The binder covers a surface of the large ribosomal subunit protein uL24 from Chlamydiia that is made mostly of loops and strands and is rich in lysine and arginine.

The target sequence is: MNIKSIKRKRHFQADGSKKVRKGDEVMAISGNFNGEIGKVLSVDGPKVVVQGINLRTKHVKRSQLNSQGSMVKHEMPIHVSNVRVCVNGKPVKLKTRVNDKGDRELYFMDGETAVFYRKK

The starting design, a helical minibinder of 84 residues, is: SRLEEIIEELERIQDLMPDFLDYLWEDAMDIAVDMKKGGDSRDIRRDIRRLMRLIEREERRQSHEYQEQLRMLKRILRKLMRLV

Predicted complex (target, then binder):
Amino acid sequence: MNIKSIKRKRHFQADGSKKVRKGDEVMAISGNFNGEIGKVLSVDGPKVVVQGINLRTKHVKRSQLNSQGSMVKHEMPIHVSNVRVCVNGKPVKLKTRVNDKGDRELYFMDGETAVFYRKK
Amino acid sequence: SRLEEIIEELERIQDLMPDFLDYLWEDAMDIAVDMKKGGDSRDIRRDIRRLMRLIEREERRQSHEYQEQLRMLKRILRKLMRLV
């Protein structure tokens, strides 16, 4: 079995952004979280979970061991189209190019200067 | 080369793709890069056909707004198919 062929087929059929991954710094660009910045904790298809963004409160029910109960916050997924990758706290538009070796790279424009972001 | 010209064309139209269609553009670029790296022609033809079907599905979902971008991608895929 050709692992490259299988991996490419699964990637090929997935909906969603191929430019955002775990560990990227992103800014929310819409909704109640507009302007909030956080680190991508996970990516699942077109959805991302961003540290500190889109928090929902869950109630931990009371018990003999926890007579007061507690409130636990969890980051909920947001659509990747509602975030933009950040560099030094500023949102950038990542673009794909092919380098001299034939490999794909992500970059962004700072004025007229193309700035390397990462290899894909 | 002819393939490098197609890759440059893909790079030029990248900014025209709305975020929700970007995955189609990325798949087209993936195919072109695979061709440049000497990928298996049967796999590449299969991938082009599948991507064409995805684009045609998206054409049916969109009433009119992004039809030109989708046509650009289809033209590029037809160019790639001729080179396989």

All structures here are computed, as is every verdict on whether binding rises, falls or holds; nothing is measured. Each mutant is built on and compared with the baseline, the best design so far. Mutations always refer to the binder.

What does D43Q+R50Y do? On the third helix, D43 grazes target R8 and R50 lies against target F12. The mutant ranks about the same and is not kept. Q43 and Y50 have the same partners as before, and binder I31 now also reaches F12, to no evident benefit.

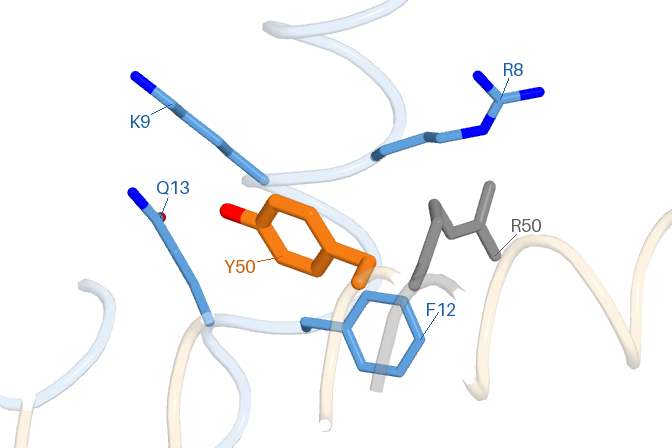
R50Y beside target R8, K9, F12 and Q13, with the old side chain gray, the new one orange and target residues blue. In every panel, a dashed line is a polar contact in that particular model; a bond that most other predictions lack is treated as absent in the text.

How does Y23G+M29F+R50M fare? On the second helix, Y23 touches target D15 and M29 touches target V98, while R50 meets target F12. The predicted effect is positive, and this becomes the baseline. G23 forms a backbone hydrogen bond with target G16, F29 spreads across target T96, R97, V98 and R104, and M50 stays against F12. Glycine may let the target loop come closer while the ring covers more strand, though the contributions cannot be separated.

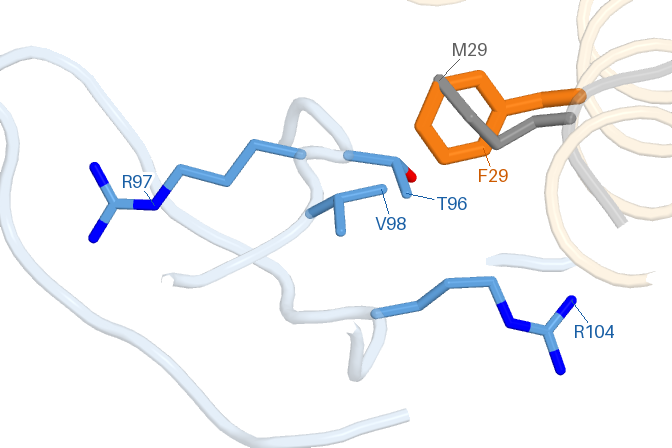
M29F with target T96, R97, V98 and R104.

What about F20H? Binder F20 rests against target D15 and shares a backbone hydrogen bond with target G16. The modelled interaction gets stronger, so H20 joins the baseline. It keeps the backbone bond and leaves D15, while binder D30 settles against target R104. A more polar ring may suit this polar loop, but the contacts explain little.

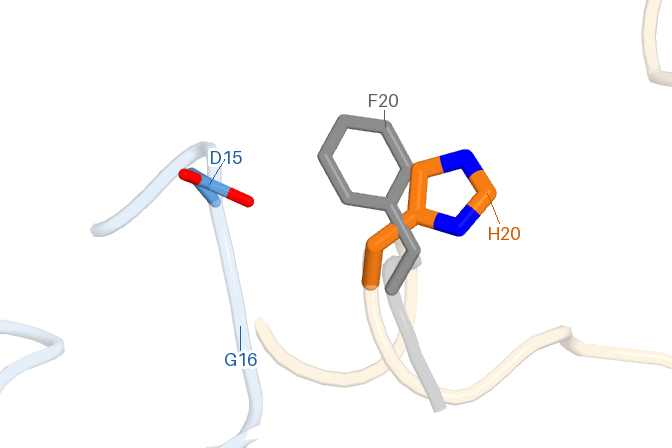
F20H near target D15 and G16.

What follows from K37H+E58R? Binder K37, on the second helix, forms a salt bridge with target D103 and bonds to the backbone of target G102; E58, on the third, only brushes target A14. The mutant ranks far worse and is dropped. H37 keeps the G102 bond but loses the bridge, while R58 bonds to the A14 backbone and pairs with target D15. Either mutation could be responsible.

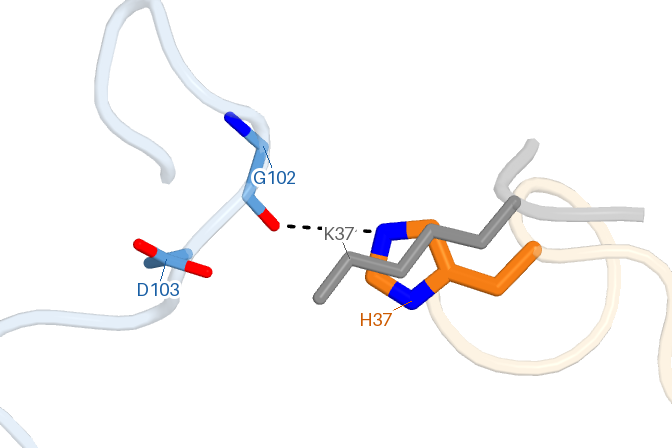
K37H, made with E58R, facing target G102 and D103.

And K37H alone, replacing the lysine that reaches target G102 and D103? The predicted effect is strongly negative, and K37 stays. Again only the G102 bond survives. Histidine is shorter and mostly uncharged, so the missing salt bridge is the likely cause.

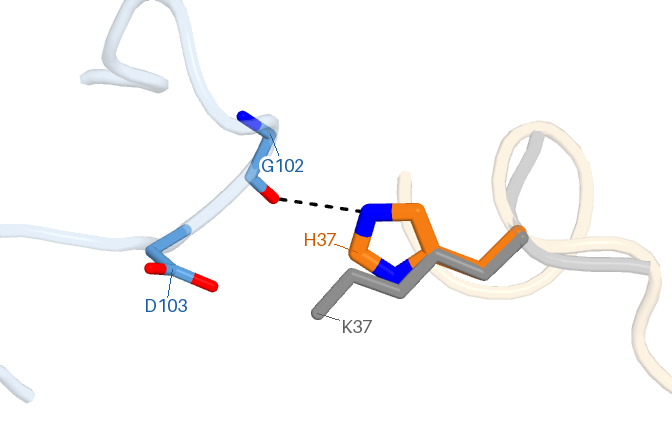
K37H on its own, with target G102 and D103.

How does D27L+D43W compare? Binder D27 touches target F12, bonds to the Q13 backbone and forms a salt bridge with K18; D43 has no lasting partner. The modelled interaction gets much weaker, and the baseline stands. L27 keeps only the F12 contact, W43 finds nothing, and the binder's bonds to target G16 and S17 disappear. Leucine's inability to make polar bonds probably loosens the loop.

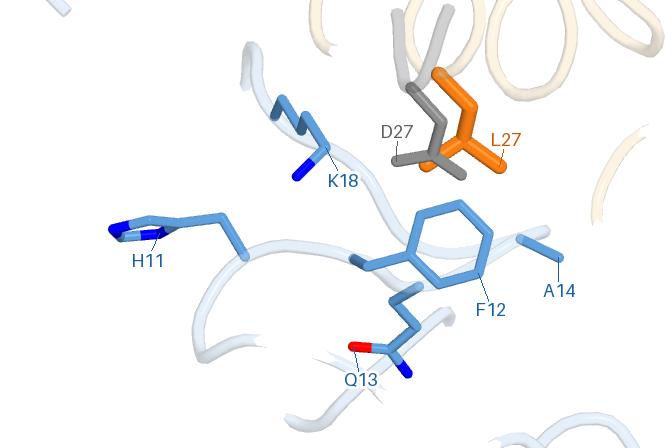
D27L among target H11, F12, Q13, A14 and K18.

What happens with H20I+V33Q+K37D? Binder H20 bonds to target G16, V33 leans on target R104, and K37 holds target G102 and D103. This mutant ranks far worse and is set aside. I20 shifts to target S81, Q33 remains at R104, and D37 loses both partners. An acid facing acidic D103 is a plausible culprit, though bonds to the target loop are lost too.

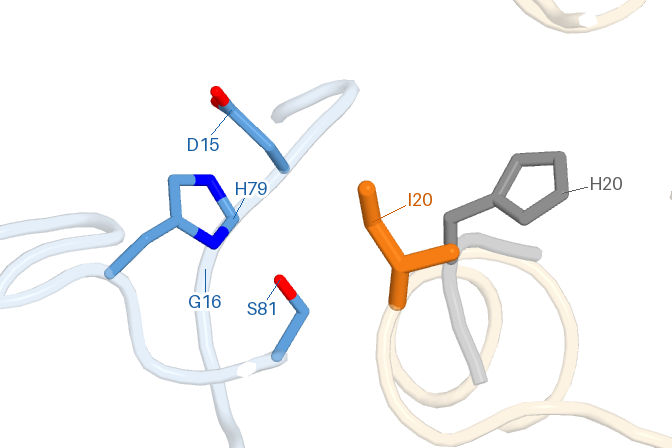
H20I with target D15, G16, H79 and S81.

Where does D27N+V33E+D43E lead? Binder D27 engages target F12, Q13 and K18, V33 touches target R104, and D43 is free. The predicted effect is again strongly negative, so nothing carries forward. N27 keeps its partners, but the K18 salt bridge becomes a plain hydrogen bond; E33 still touches R104 and E43 stays unpaired. The charge at 27 may matter, although it is never changed alone.

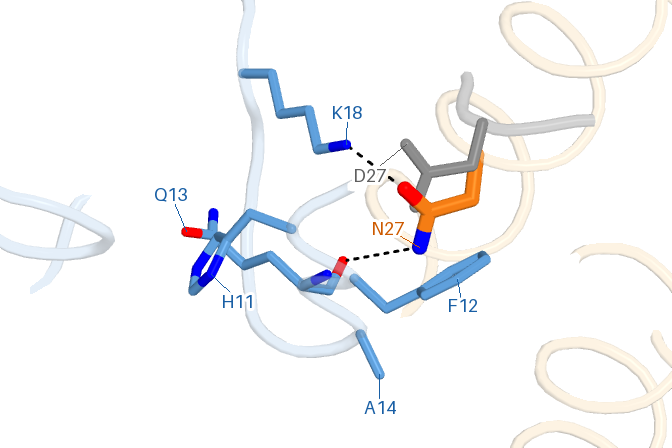
D27N beside target H11, F12, Q13, A14 and K18.

What does W25H+K37H bring? Binder W25 lies against target T96, and K37 pairs with target D103. The modelled interaction gets weaker, and the mutant is discarded. H25 loses T96 and H37 loses the bridge. The drop is smaller than with K37H alone, which the contacts do not clearly explain.

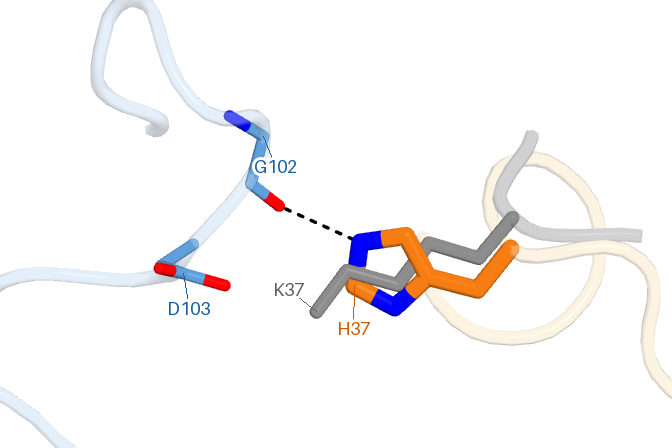
K37H, made with W25H, next to target G102 and D103.

What comes of E11Q+Q14M+F29P? On the first helix, E11 and Q14 bond to the backbone of target V98 and T96 respectively, and Q14 touches K95; binder F29 covers target T96 to V98. The mutant ranks far worse and is dropped. No reliable bound arrangement emerges, so new contacts cannot be read. Proline probably disrupts the second helix, and methionine cannot supply glutamine's side-chain hydrogen bond.

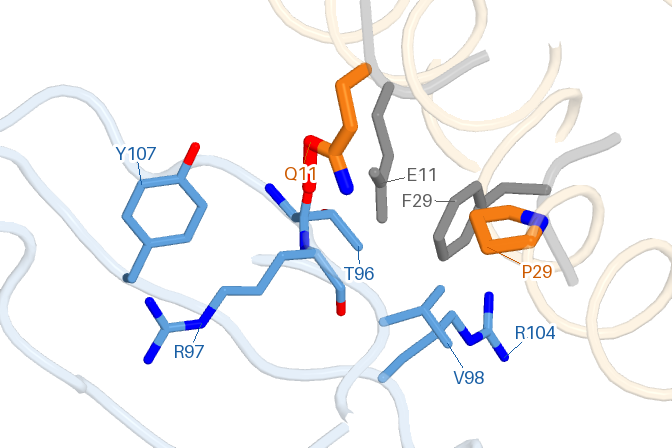
F29P and E11Q with target T96, R97, V98, R104 and Y107.

What if the only change is F29T, replacing the ring over target T96, R97 and V98? The predicted effect is negative, and F29 remains. T29 just grazes V98, and binder D30 and D34 lose contacts with target R104. Threonine is probably too small to cover this stretch of strand.

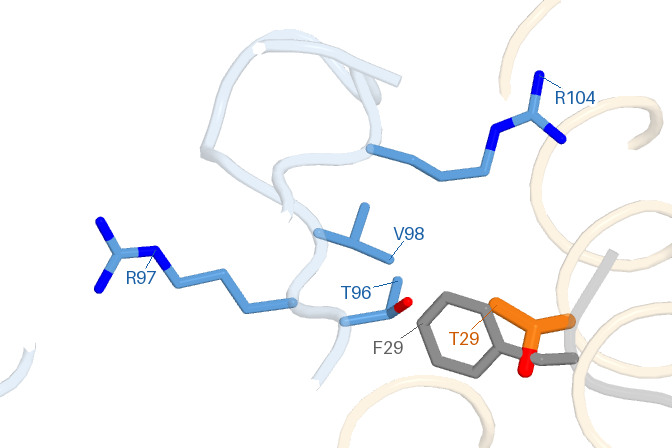
F29T opposite target T96, R97, V98 and R104.

How does D22Y+L51Y do? Binder D22 bonds to target S17 and pairs with K19, while L51 sits against target F12. The modelled interaction gets far weaker, leaving the baseline unchanged. Y22 touches K19 and bonds to target T96, but Y51 leaves F12, and binder E26 also loses its bridge to K19. Lost charge pairing and poorer cover of F12 may both contribute.

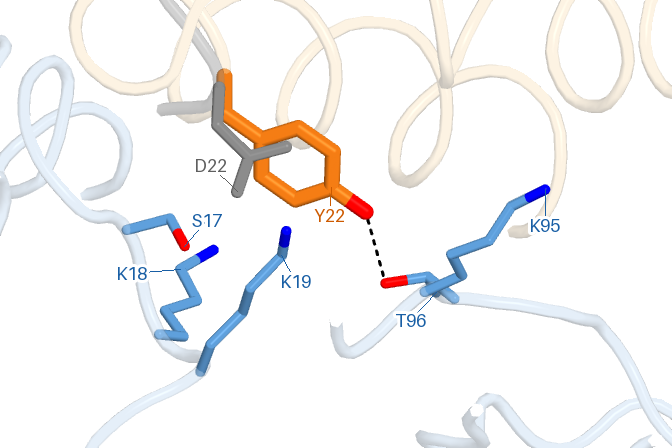
D22Y with target S17, K18, K19, K95 and T96.

What about D22S+D34Q? Binder D22 holds target S17 and K19, and D34 forms salt bridges with target R10 and R104. The mutant ranks worse and is not kept. Q34 has no regular partner, and the backbone bonds shift from target G16 toward A14 and D15. Removing acids from in front of this basic surface is the likely cost.

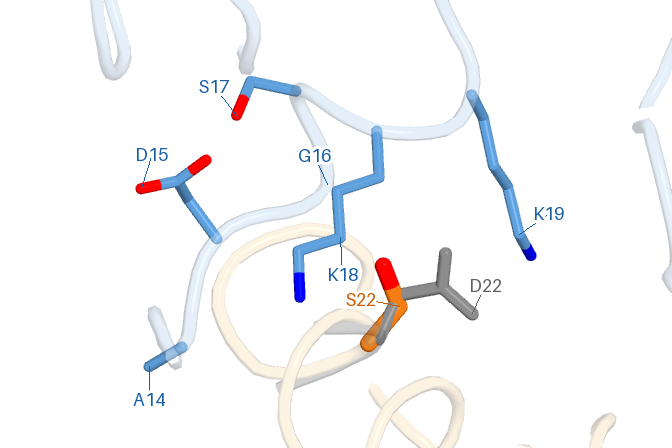
D22S along target A14, D15, G16, S17, K18 and K19.

What results from L24F+D34Y+L54V? Binder L24 touches target A14, D34 bridges target R10 and R104, and L54 rests against target F12. The predicted effect is negative, so the baseline holds. F24 adds contact with target Q13, but Y34 loses both arginines and V54 hardly reaches F12. Those losses presumably outweigh the larger ring.

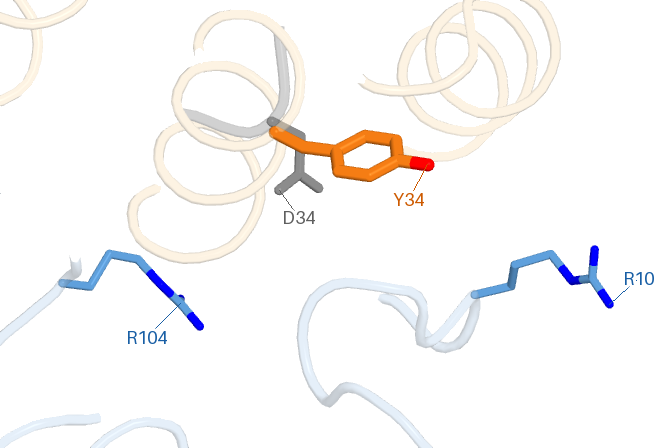
D34Y near target R10 and R104.

How does D19T+L24I+D30A turn out? Binder D19 pairs with target R84 and K93, L24 touches target A14, and D30 pairs with target R104 and K120. The modelled interaction is about unchanged, and the mutant is not adopted. T19 meets target V80 and S81, I24 skims Q13 and A14, and A30 still touches R104. Binder E26 picks up a bridge to R104, which may compensate for the missing acids.

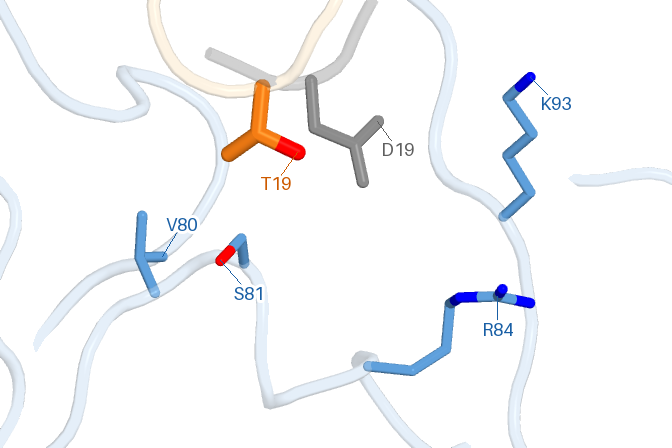
D19T with target V80, S81, R84 and K93.

What does E58R+Q69R do? Binder E58 brushes target A14, and Q69, on the fourth helix, is out of contact. The mutant ranks better and becomes the baseline. R58 bonds to the A14 backbone and forms a salt bridge with target D15, while R69 remains unengaged. The charge reversal near D15 is the likelier source of the gain, though it is not isolated; the earlier K37H+E58R probably suffered from K37H.

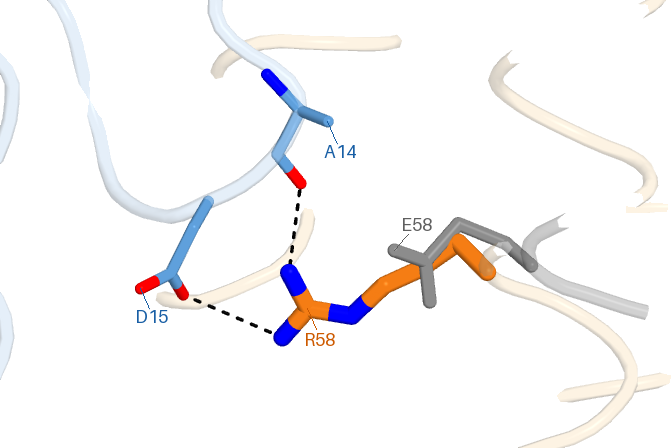
E58R beside target A14 and D15.

What happens with E4W, at a first-helix position with no regular target partner? The predicted effect is negative, and E4 stays. W4 reaches target V98, but binder H20 and D22 lose their bonds to target G16 and S17. The bulky ring may shift the binder, gaining one contact at the expense of others.

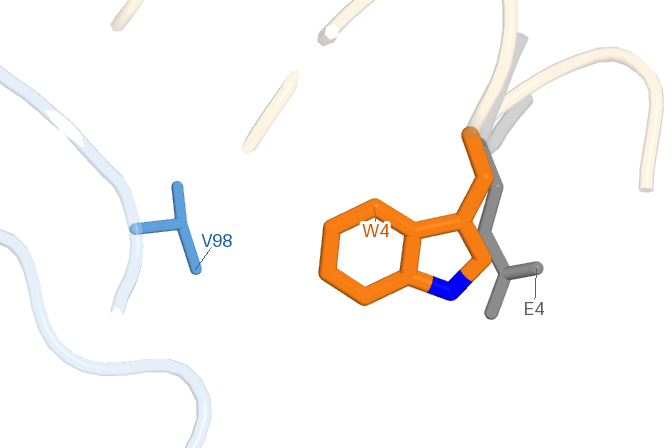
E4W next to target V98.

How does I6L+H64P+Y66N compare? These positions, on the first and fourth helices, make no sustained contact with the target. The mutant ranks about the same, and the baseline is retained. The new residues also stay clear of the target, which probably explains the indifference.

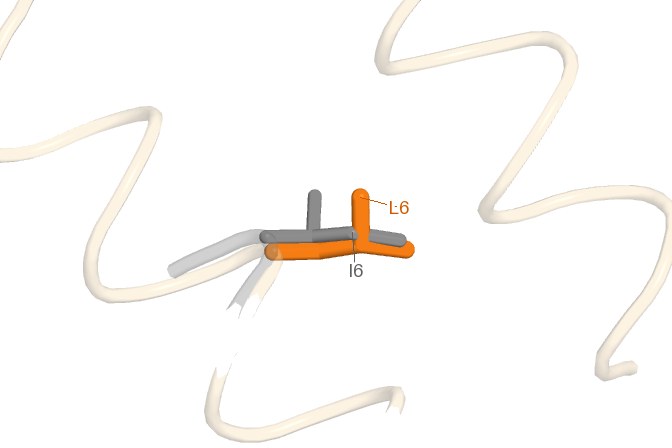
I6L, with no target residue close enough to be drawn.

The best design overall carries F20H+Y23G+M29F+R50M+E58R+Q69R. It ranks far better than the start, and its interface is predicted with confidence.

Its sequence is: SRLEEIIEELERIQDLMPDHLDGLWEDAFDIAVDMKKGGDSRDIRRDIRMLMRLIERRERRQSHEYQERLRMLKRILRKLMRLV

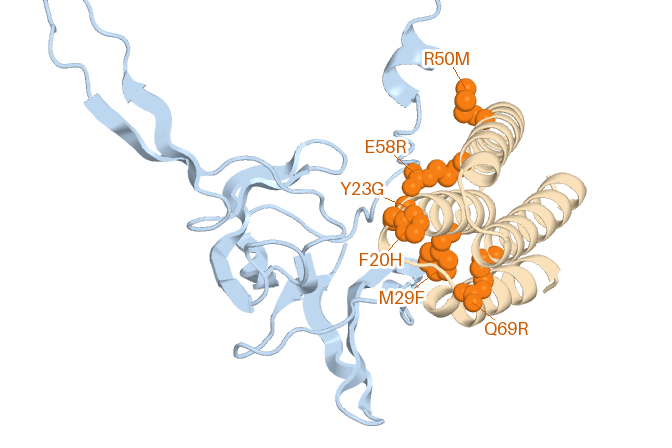
The final complex, with the target pale blue, the binder pale orange and side chains that differ from the start as orange spheres.

The predictions favor a binder whose second helix carries the interface, with charges matched locally. Acids at 22, 26, 27 and 34 face the target's lysines and arginines, while those at 19 and 30 appear more replaceable. Positive side chains suit the target's acidic spots: K37 at D103, most clearly, and probably R58 at D15. Histidine at 20 and glycine at 23 fit beside target G16, and E11 and Q14 bond to the target's strand backbone.

A large ring is favored at 29, over target T96 to V98, with hydrophobic M50, L51 and L54 around target F12. The predictions argue against losing the positive charge at 37, shrinking 29 or putting tryptophan at 4. Less directly, they also disfavor proline in the second helix and removing the acids at 22, 27 or 34.